Student: The target is a DUF732 domain-containing protein from Auritidibacter: MRLRHLSLITLATGLALTGCSSGGDDALEDSCEQLQGLPEPADEGFIEQAEEIKNNASDEQLRHGIDQVISMAEILEDHRTGDTSDTDAYAEVVELADDDEFVDGMTYLQDHCEVQF

The starting binder is a nanobody: QVQLVESGGGLVQAGGSLRLSCAASGFAFSLFYMGWYRQAPGKEREFVAAISWDGGSTYYADSVKGRFTISRDNAKNTVYLQMNSLKPEDTAVYYCAVLSSLYSPDEDTVKYWGQGTQVTVSS

A model of the two together, with the target as the first chain:
Amino acid sequence: MRLRHLSLITLATGLALTGCSSGGDDALEDSCEQLQGLPEPADEGFIEQAEEIKNNASDEQLRHGIDQVISMAEILEDHRTGDTSDTDAYAEVVELADDDEFVDGMTYLQDHCEVQF
Amino acid sequence: QVQLVESGGGLVQAGGSLRLSCAASGFAFSLFYMGWYRQAPGKEREFVAAISWDGGSTYYADSVKGRFTISRDNAKNTVYLQMNSLKPEDTAVYYCAVLSSLYSPDEDTVKYWGQGTQVTVSS
């Protein structure tokens, strides 16, 4: 019974939207709703869920923004698993936060999906 | 444009309490350690408290331990400072800050400063 509930949660996250067949706001809006449902970037499972949303997104700027969030989550995962110290992980985060592509990606997600990570 | 806007300052009698808030925008708030600093007249700005990006770790100057509590709400992009058992020596302008590193919590490790809010504790 719990595996079925986990499968339903996985099915919801793994229920990939088919590629964009409309020119449309519907596909972008669906991707934005999925992004709003993500756990915290530091949480286990964030990267896998974000990759799934990216793979189903048709908007190039949305995919770029998701890639930037994944880069952030990779830094946080390395810290969570003990591969980096607090000081080193934070130095990497501060460096990423000043990266123009990261800033542009985060800005796009906030402006078009009302999502902040 | 990074903005840090403090609120909740004011005049309070010794032994009283205040809660400061800092509303943040223009940067990826959930990635940063946040802090509170204060500057009394004629003194250098000094560290008060800091909190990790997820709130899992908190740090306090010895002078405020047990009396002040830092917290954050990443959904609201806001950091708080609950100040209890206030003393006249807590009188200062309080600044919200974004930390640039975790080495020493002095002014050299601050990336962005807020505008400040005045706290005055009367005896």

How does it sit?

Tutor: All structures and binding outcomes here are computer predictions, not measurements. Numbering runs sequentially along each chain, without an antibody scheme.

In the binder's CDR1 loop, Ser30 hydrogen-bonds to the backbone of target Phe117, while Leu31 and Phe32 cover nonpolar helical residues. Binder Tyr33, Trp53, Leu99 and Leu102 gather around target Tyr90, and binder Lys111 forms a salt bridge with target Asp98.

Student: What happens with binder leucine 31 to phenylalanine and leucine 102 to proline?

Tutor: Leu31 touches target Met72 and Phe102; Leu102 touches target Asp86 and Tyr90. Predicted affinity rises, and this mutant becomes the parent sequence. Phe31 reaches target Pro41, Met72, Leu76 and Phe117, and Pro102 adds target Thr87. The aromatic ring may fill the nonpolar patch better, though either mutation could be responsible.

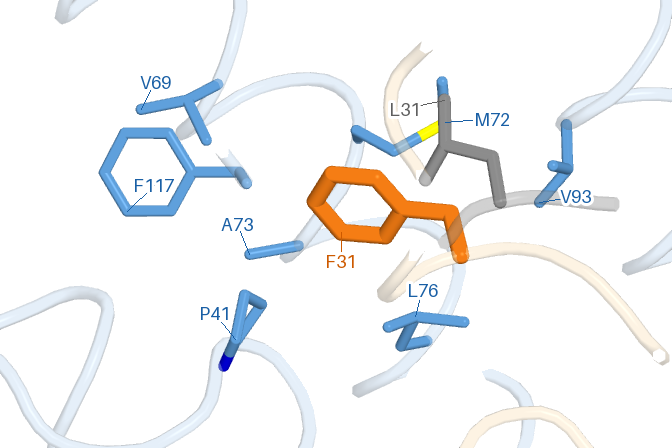
Leucine 31 to phenylalanine (old gray, new orange), with target residues in blue, including Pro41, Met72 and Phe117. In every panel, a dashed line is a polar contact in that particular model; the description keeps to bonds found in a majority of the models.

Student: And phenylalanine 32 to leucine with serine 101 to aspartate?

Tutor: Phe32 rests on target Ala97, and Ser101 grazes target Tyr90. The pair is predicted to be beneficial and joins the parent sequence. Leu32 adds target Val94, while Asp101 stays peripheral. The binder shifts, bringing its Ala28, Tyr103 and Tyr112 against the target as its Trp53 loses packing. Perhaps the smaller leucine permits this reseating.

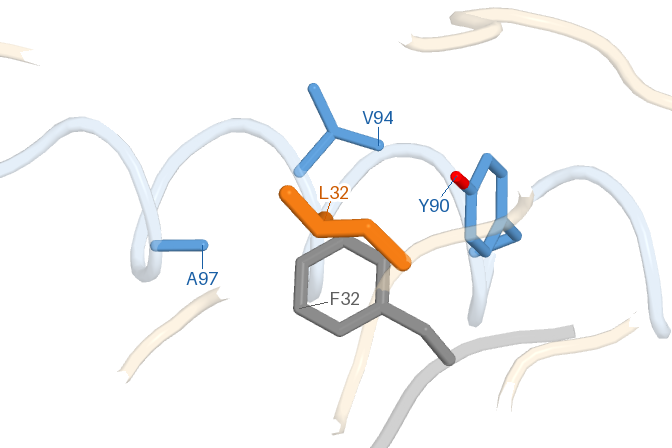
Phenylalanine 32 to leucine, beside target Tyr90, Val94 and Ala97.

Student: What about phenylalanine 31 to arginine and leucine 99 to isoleucine?

Tutor: Phe31 sits among target Pro41, Met72, Phe102 and Phe117; Leu99's backbone hydrogen-bonds to target Tyr90. Predicted affinity falls sharply, so the parent sequence stays. No reliable pose emerges, but burying a charge in that greasy patch is probably costly.

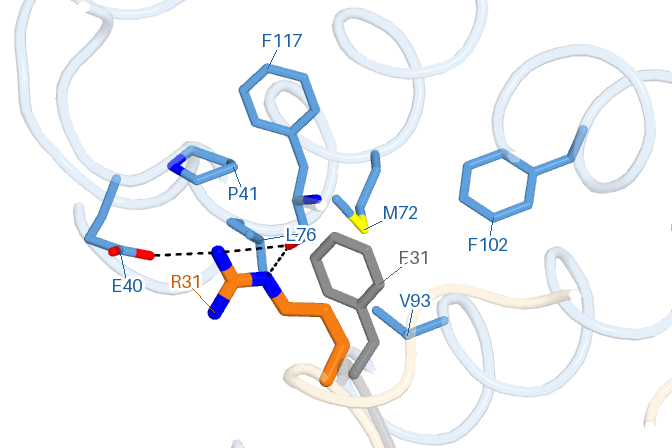
Phenylalanine 31 to arginine, with target Pro41, Met72, Phe102 and Phe117.

Student: Alanine 28 to leucine, with leucine 99 to isoleucine?

Tutor: Ala28 lies against target Ala97 and Phe102, and Leu99 bonds to target Tyr90. This is predicted to be strongly deleterious. Ile99 keeps the backbone bond and Leu28 adds target Met72 and Leu96, but the binder moves and its Ser30 and Phe31 lose target Phe117. The extra bulk may wedge the loop out of place.

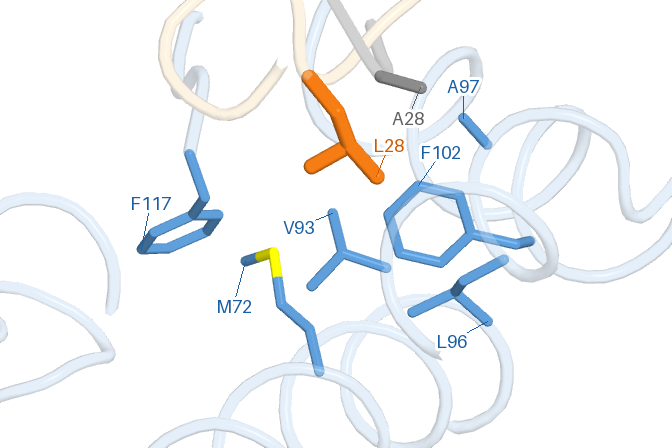
Alanine 28 to leucine, near target Met72, Leu96, Ala97 and Phe102.

Student: And alanine 28 to leucine with tyrosine 33 to arginine?

Tutor: Ala28 touches target Ala97 and Phe102; Tyr33 meets target Tyr90 through packing and a backbone hydrogen bond. Predicted affinity decreases greatly. Arg33 preserves both interactions, but binder Ser30 loses its bond and binder Phe31 leaves target Pro41 and Met72, again suggesting crowding by Leu28.

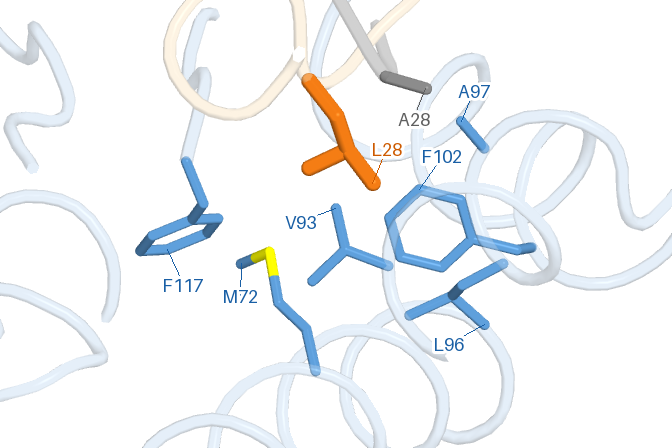
Alanine 28 to leucine, with target Met72, Ala97 and Phe117.

Student: Suppose alanine 28 to leucine comes with threonine 109 to aspartate?

Tutor: Ala28 has those same partners, while Thr109 has no stable one. Predicted affinity falls, though less steeply. Asp109 also stays free, and binder Ser30 and Phe31 suffer the same losses. Leucine's added contacts seem to come at its neighbours' expense.

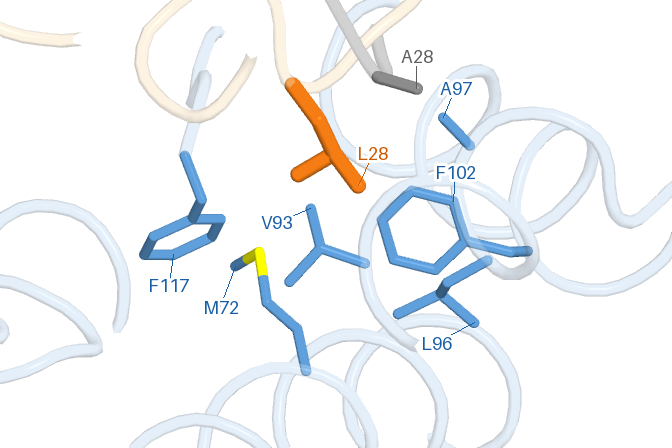
Alanine 28 to leucine, among target Val93, Leu96 and Phe102.

Student: What of serine 30 to alanine and tyrosine 112 to glutamate?

Tutor: Ser30 bonds to target Phe117; Tyr112 lies against target Asp98 and hydrogen-bonds to it. The pair is predicted to be highly deleterious. Both bonds vanish: alanine has no hydroxyl to donate one, and glutamate is probably repelled by the aspartate.

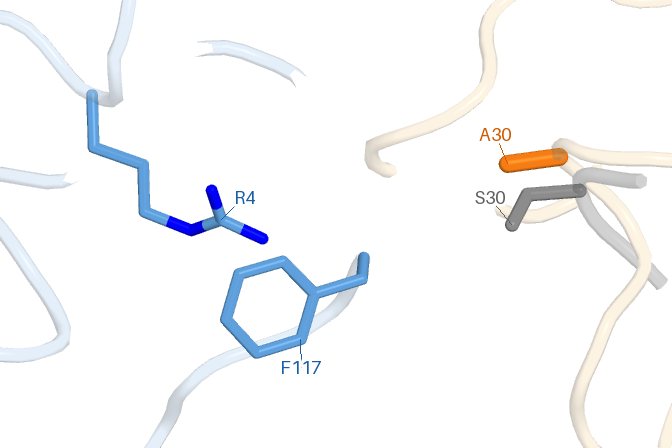
Serine 30 to alanine, near target Arg4 and Phe117.

Student: Tryptophan 53 to lysine, with tyrosine 103 to histidine?

Tutor: Trp53 only brushes target Arg4, and Tyr103 leans on target Asp86. Predicted affinity falls steeply. His103 retains that contact and Lys53 has no lasting partner, while binder Ala28, Ser30 and Phe31 lose contacts. The local changes don't readily explain so large an effect.

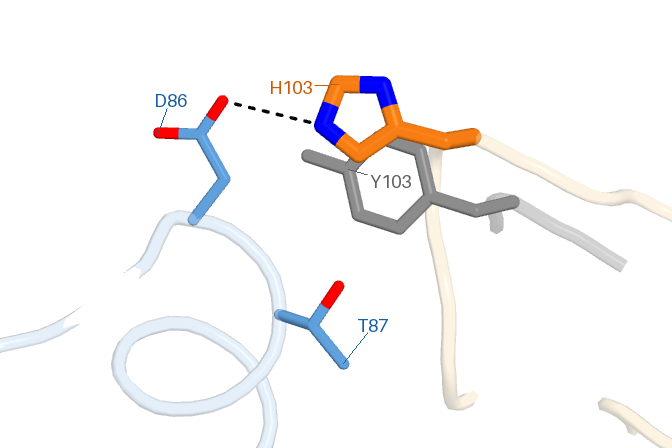
Tyrosine 103 to histidine, beside target Asp86 and Thr87.

Student: How about serine 30 to glutamate and proline 102 to isoleucine?

Tutor: Ser30 bonds to the backbone of target Phe117, and Pro102 rests on target Tyr90. Predicted affinity decreases sharply, and the binder's placement is uncertain. Glutamate may fail to replace serine as a hydrogen-bond donor, and losing proline may loosen CDR3.

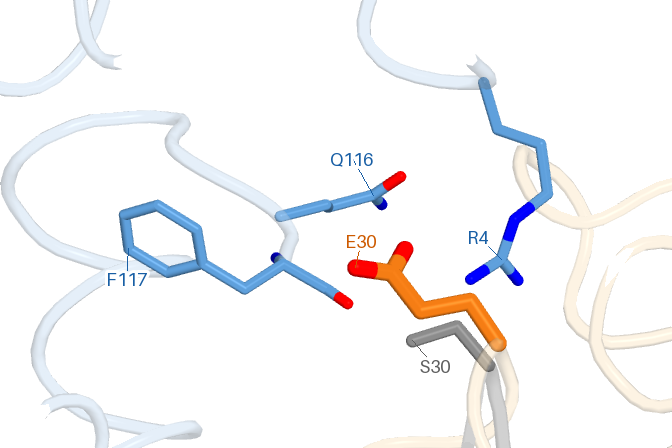
Serine 30 to glutamate, overlaid on the parent sequence's pose, near target Arg4, Gln116 and Phe117.

Student: And tryptophan 53 to asparagine with tyrosine 112 to arginine?

Tutor: Trp53 skims target Arg4; Tyr112 holds target Asp98. These mutations are predicted to be strongly deleterious. Arg112 makes a salt bridge to that aspartate, but Asn53 is unengaged, the pose changes, and binder Leu32 leaves target Ala97. Charge pairing may not make up for the lost aromatic rings.

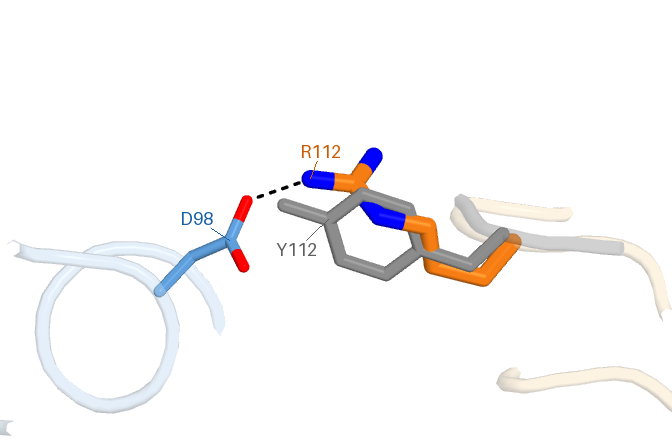
Tyrosine 112 to arginine, beside target Asp98.

Student: What do phenylalanine 31 to tyrosine and tyrosine 33 to arginine do?

Tutor: Phe31 occupies the nonpolar patch, and Tyr33 meets target Tyr90. Predicted affinity decreases. Arg33 keeps its partner, but Tyr31 trades target Pro41, Phe102 and Phe117 for Ala42 and Leu76 as the binder shifts. The patch probably accommodates a hydroxyl poorly.

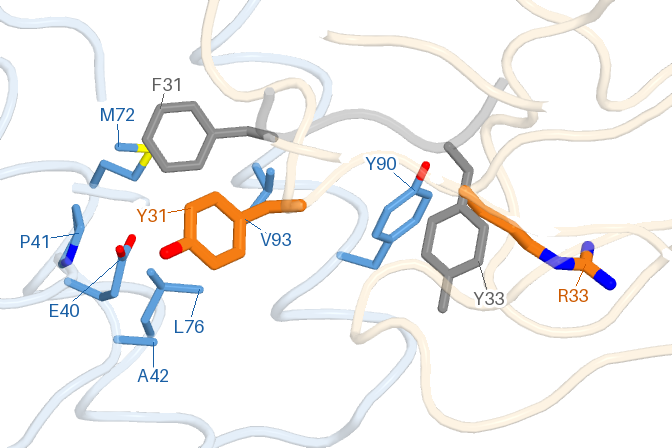
Phenylalanine 31 to tyrosine and tyrosine 33 to arginine, with target Ala42, Met72, Leu76 and Tyr90.

Student: And tyrosine 33 to arginine with proline 105 to threonine?

Tutor: Tyr33 packs against and bonds to target Tyr90; Pro105 has no regular partner. Predicted affinity increases, making this the parent sequence. Arg33 keeps only the backbone bond, and Thr105 stays free. Binder Pro102 gains target Thr87, and binder Tyr103 hydrogen-bonds to target Asp86. CDR3 may settle better, though neither mutation alone can be credited.

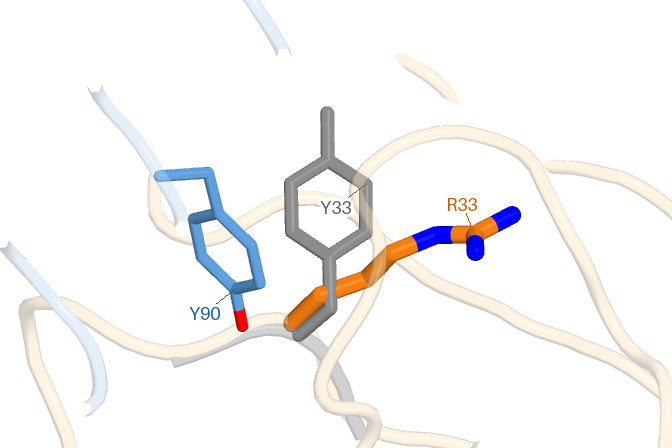
Tyrosine 33 to arginine, beside target Tyr90.

Student: What about alanine 28 to leucine with aspartate 108 to glutamate?

Tutor: Ala28 now supplements its packing with a backbone-to-backbone bond to target Ala97; Asp108 makes no consistent contact. Predicted affinity falls greatly. Glu108 stays free, while Leu28 packs more widely but loses that bond. Binder Ser30 loses its bond too, and framework Asn74 and Asn77 release target Gln116. The site appears too tight for leucine.

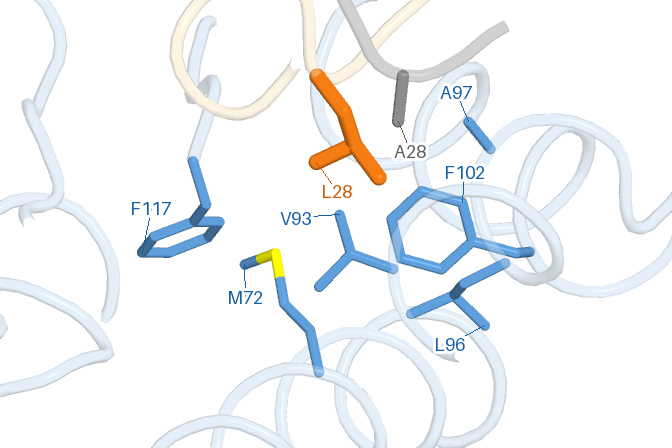
Alanine 28 to leucine, near target Leu96, Ala97 and Phe102.

Student: And alanine 28 to leucine with leucine 99 to isoleucine, on this parent sequence?

Tutor: The old residues' backbones bond to target Ala97 and Tyr90, respectively. The combination is again predicted to be highly deleterious. Ile99 keeps its bond, Leu28 does not, and binder Ser30 and Phe31 lose target Phe117, consistent with crowding in CDR1.

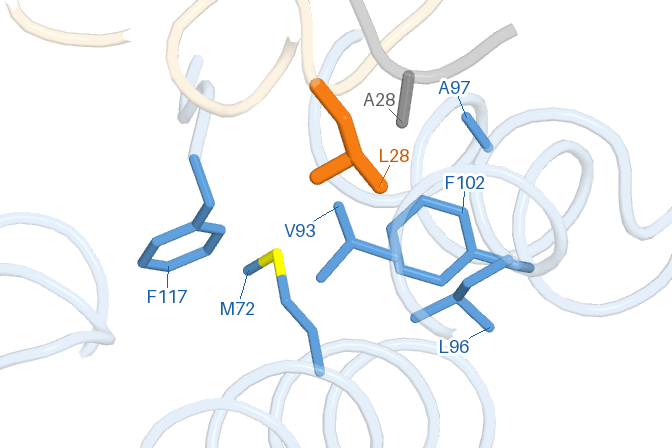
Alanine 28 to leucine, with target Ala97, Phe102 and Phe117.

Student: Arginine 33 to lysine, with leucine 99 to isoleucine?

Tutor: Both old residues bond through their backbones to target Tyr90. Predicted affinity decreases steeply. Both bonds survive and Lys33 adds packing, so the contacts offer no explanation. Isoleucine, branching close to the backbone, might strain the loop, but it never appears alone.

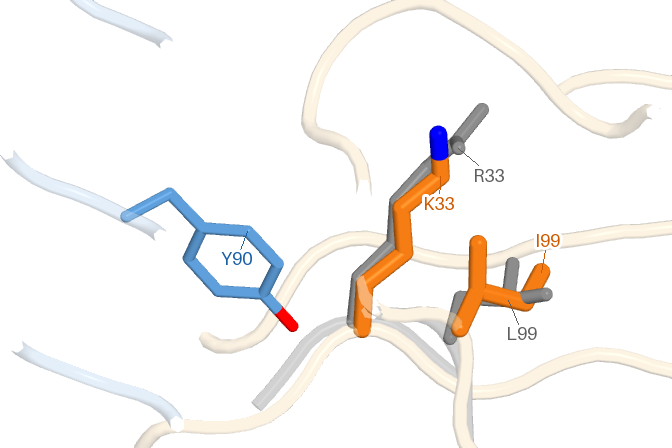
Arginine 33 to lysine and leucine 99 to isoleucine, around target Tyr90.

Student: How do tyrosine 103 to histidine and tyrosine 112 to arginine fare?

Tutor: These tyrosines pack against and hydrogen-bond to target Asp86 and Asp98, respectively. Predicted affinity falls sharply. His103 keeps a hydrogen bond and Arg112 forms a salt bridge, but both lose the packing, suggesting that the tyrosine rings matter too.

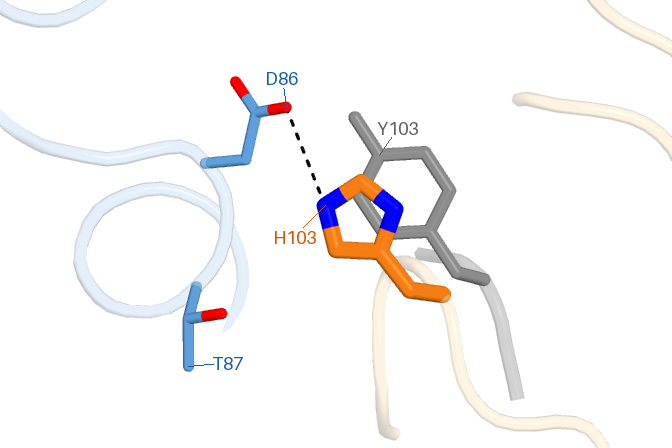
Tyrosine 103 to histidine, near target Asp86 and Thr87.

Student: Glycine 26 to glutamine, with tyrosine 112 to asparagine?

Tutor: Gly26 grazes target Val103, and Tyr112 engages target Asp98. The pair is predicted to be strongly deleterious. Neither replacement holds a contact, and binder Asn74 loses target Gln116. Asparagine is probably too short, and glycine's flexibility may also matter.

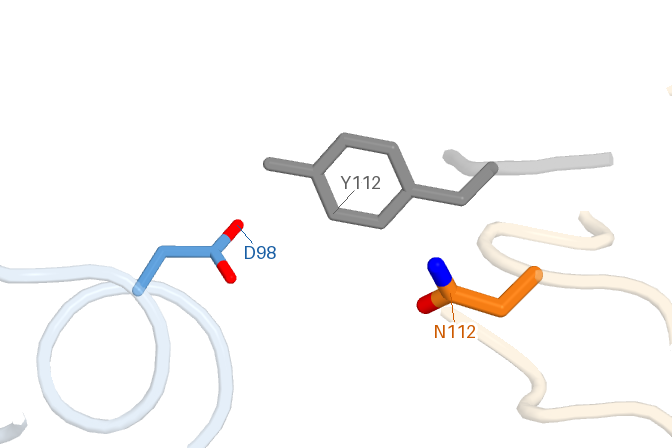
Tyrosine 112 to asparagine, with target Asp98.

Student: And arginine 33 to tyrosine with tyrosine 112 to histidine?

Tutor: Arg33 bonds to target Tyr90, and Tyr112 to target Asp98. Predicted affinity decreases. Tyr33 regains its packing, His112 keeps a hydrogen bond without packing, and binder Pro102 loses target Thr87. Histidine may be only a partial substitute, though the reversion could contribute.

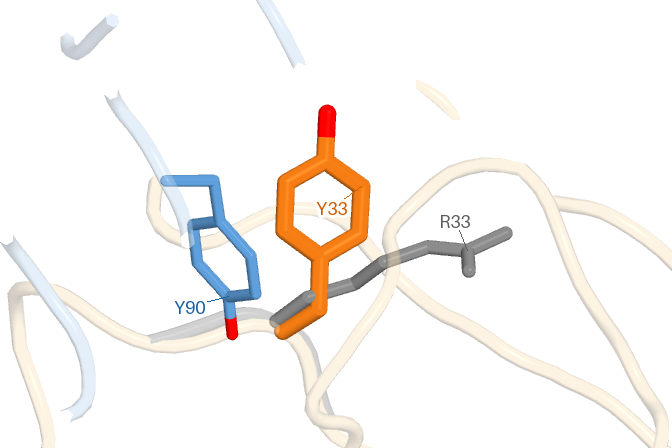
Arginine 33 to tyrosine, beside target Tyr90.

Student: Which design is best overall?

Tutor: The parent sequence carrying Phe31, Leu32, Arg33, Asp101, Pro102 and Thr105. Its interface is confidently modelled, and its predicted affinity is far above the starting design's.

Its sequence is: QVQLVESGGGLVQAGGSLRLSCAASGFAFSFLRMGWYRQAPGKEREFVAAISWDGGSTYYADSVKGRFTISRDNAKNTVYLQMNSLKPEDTAVYYCAVLSDPYSTDEDTVKYWGQGTQVTVSS

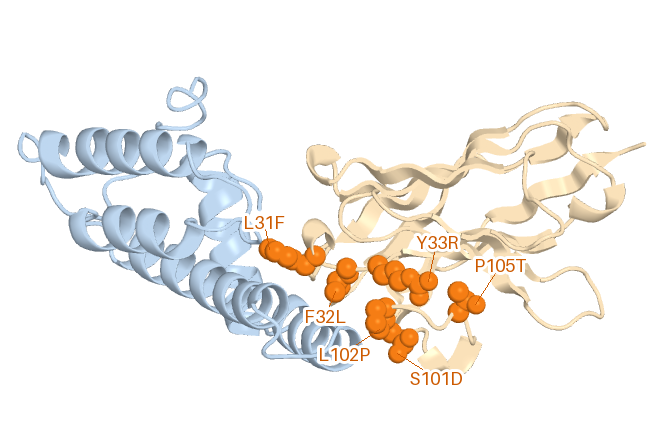
The final complex, target pale blue and binder pale orange, with side chains that differ from the start as orange spheres.

Student: So what does this target want from a binder?

Tutor: The predictions favor a closely fitted CDR1: small alanine at 28 against target Ala97, serine at 30 bonding to target Phe117, phenylalanine at 31 in the nonpolar patch around target Met72, and leucine at 32 on target Val94 and Ala97. Target Tyr90 takes backbone bonds from binder positions 33 and 99, and packing from binder Pro102. Target Asp86 and Asp98 suit binder tyrosines at 103 and 112, which both pack and hydrogen-bond, with binder Lys111 supplying a salt bridge.

They disfavor bulk at binder position 28, polarity at 31, isoleucine at 99, and replacing Ser30, either of those tyrosines or even the lightly engaged Trp53. Because the mutations come in pairs, each preference is an inference, firmest where the pattern recurs with different partners.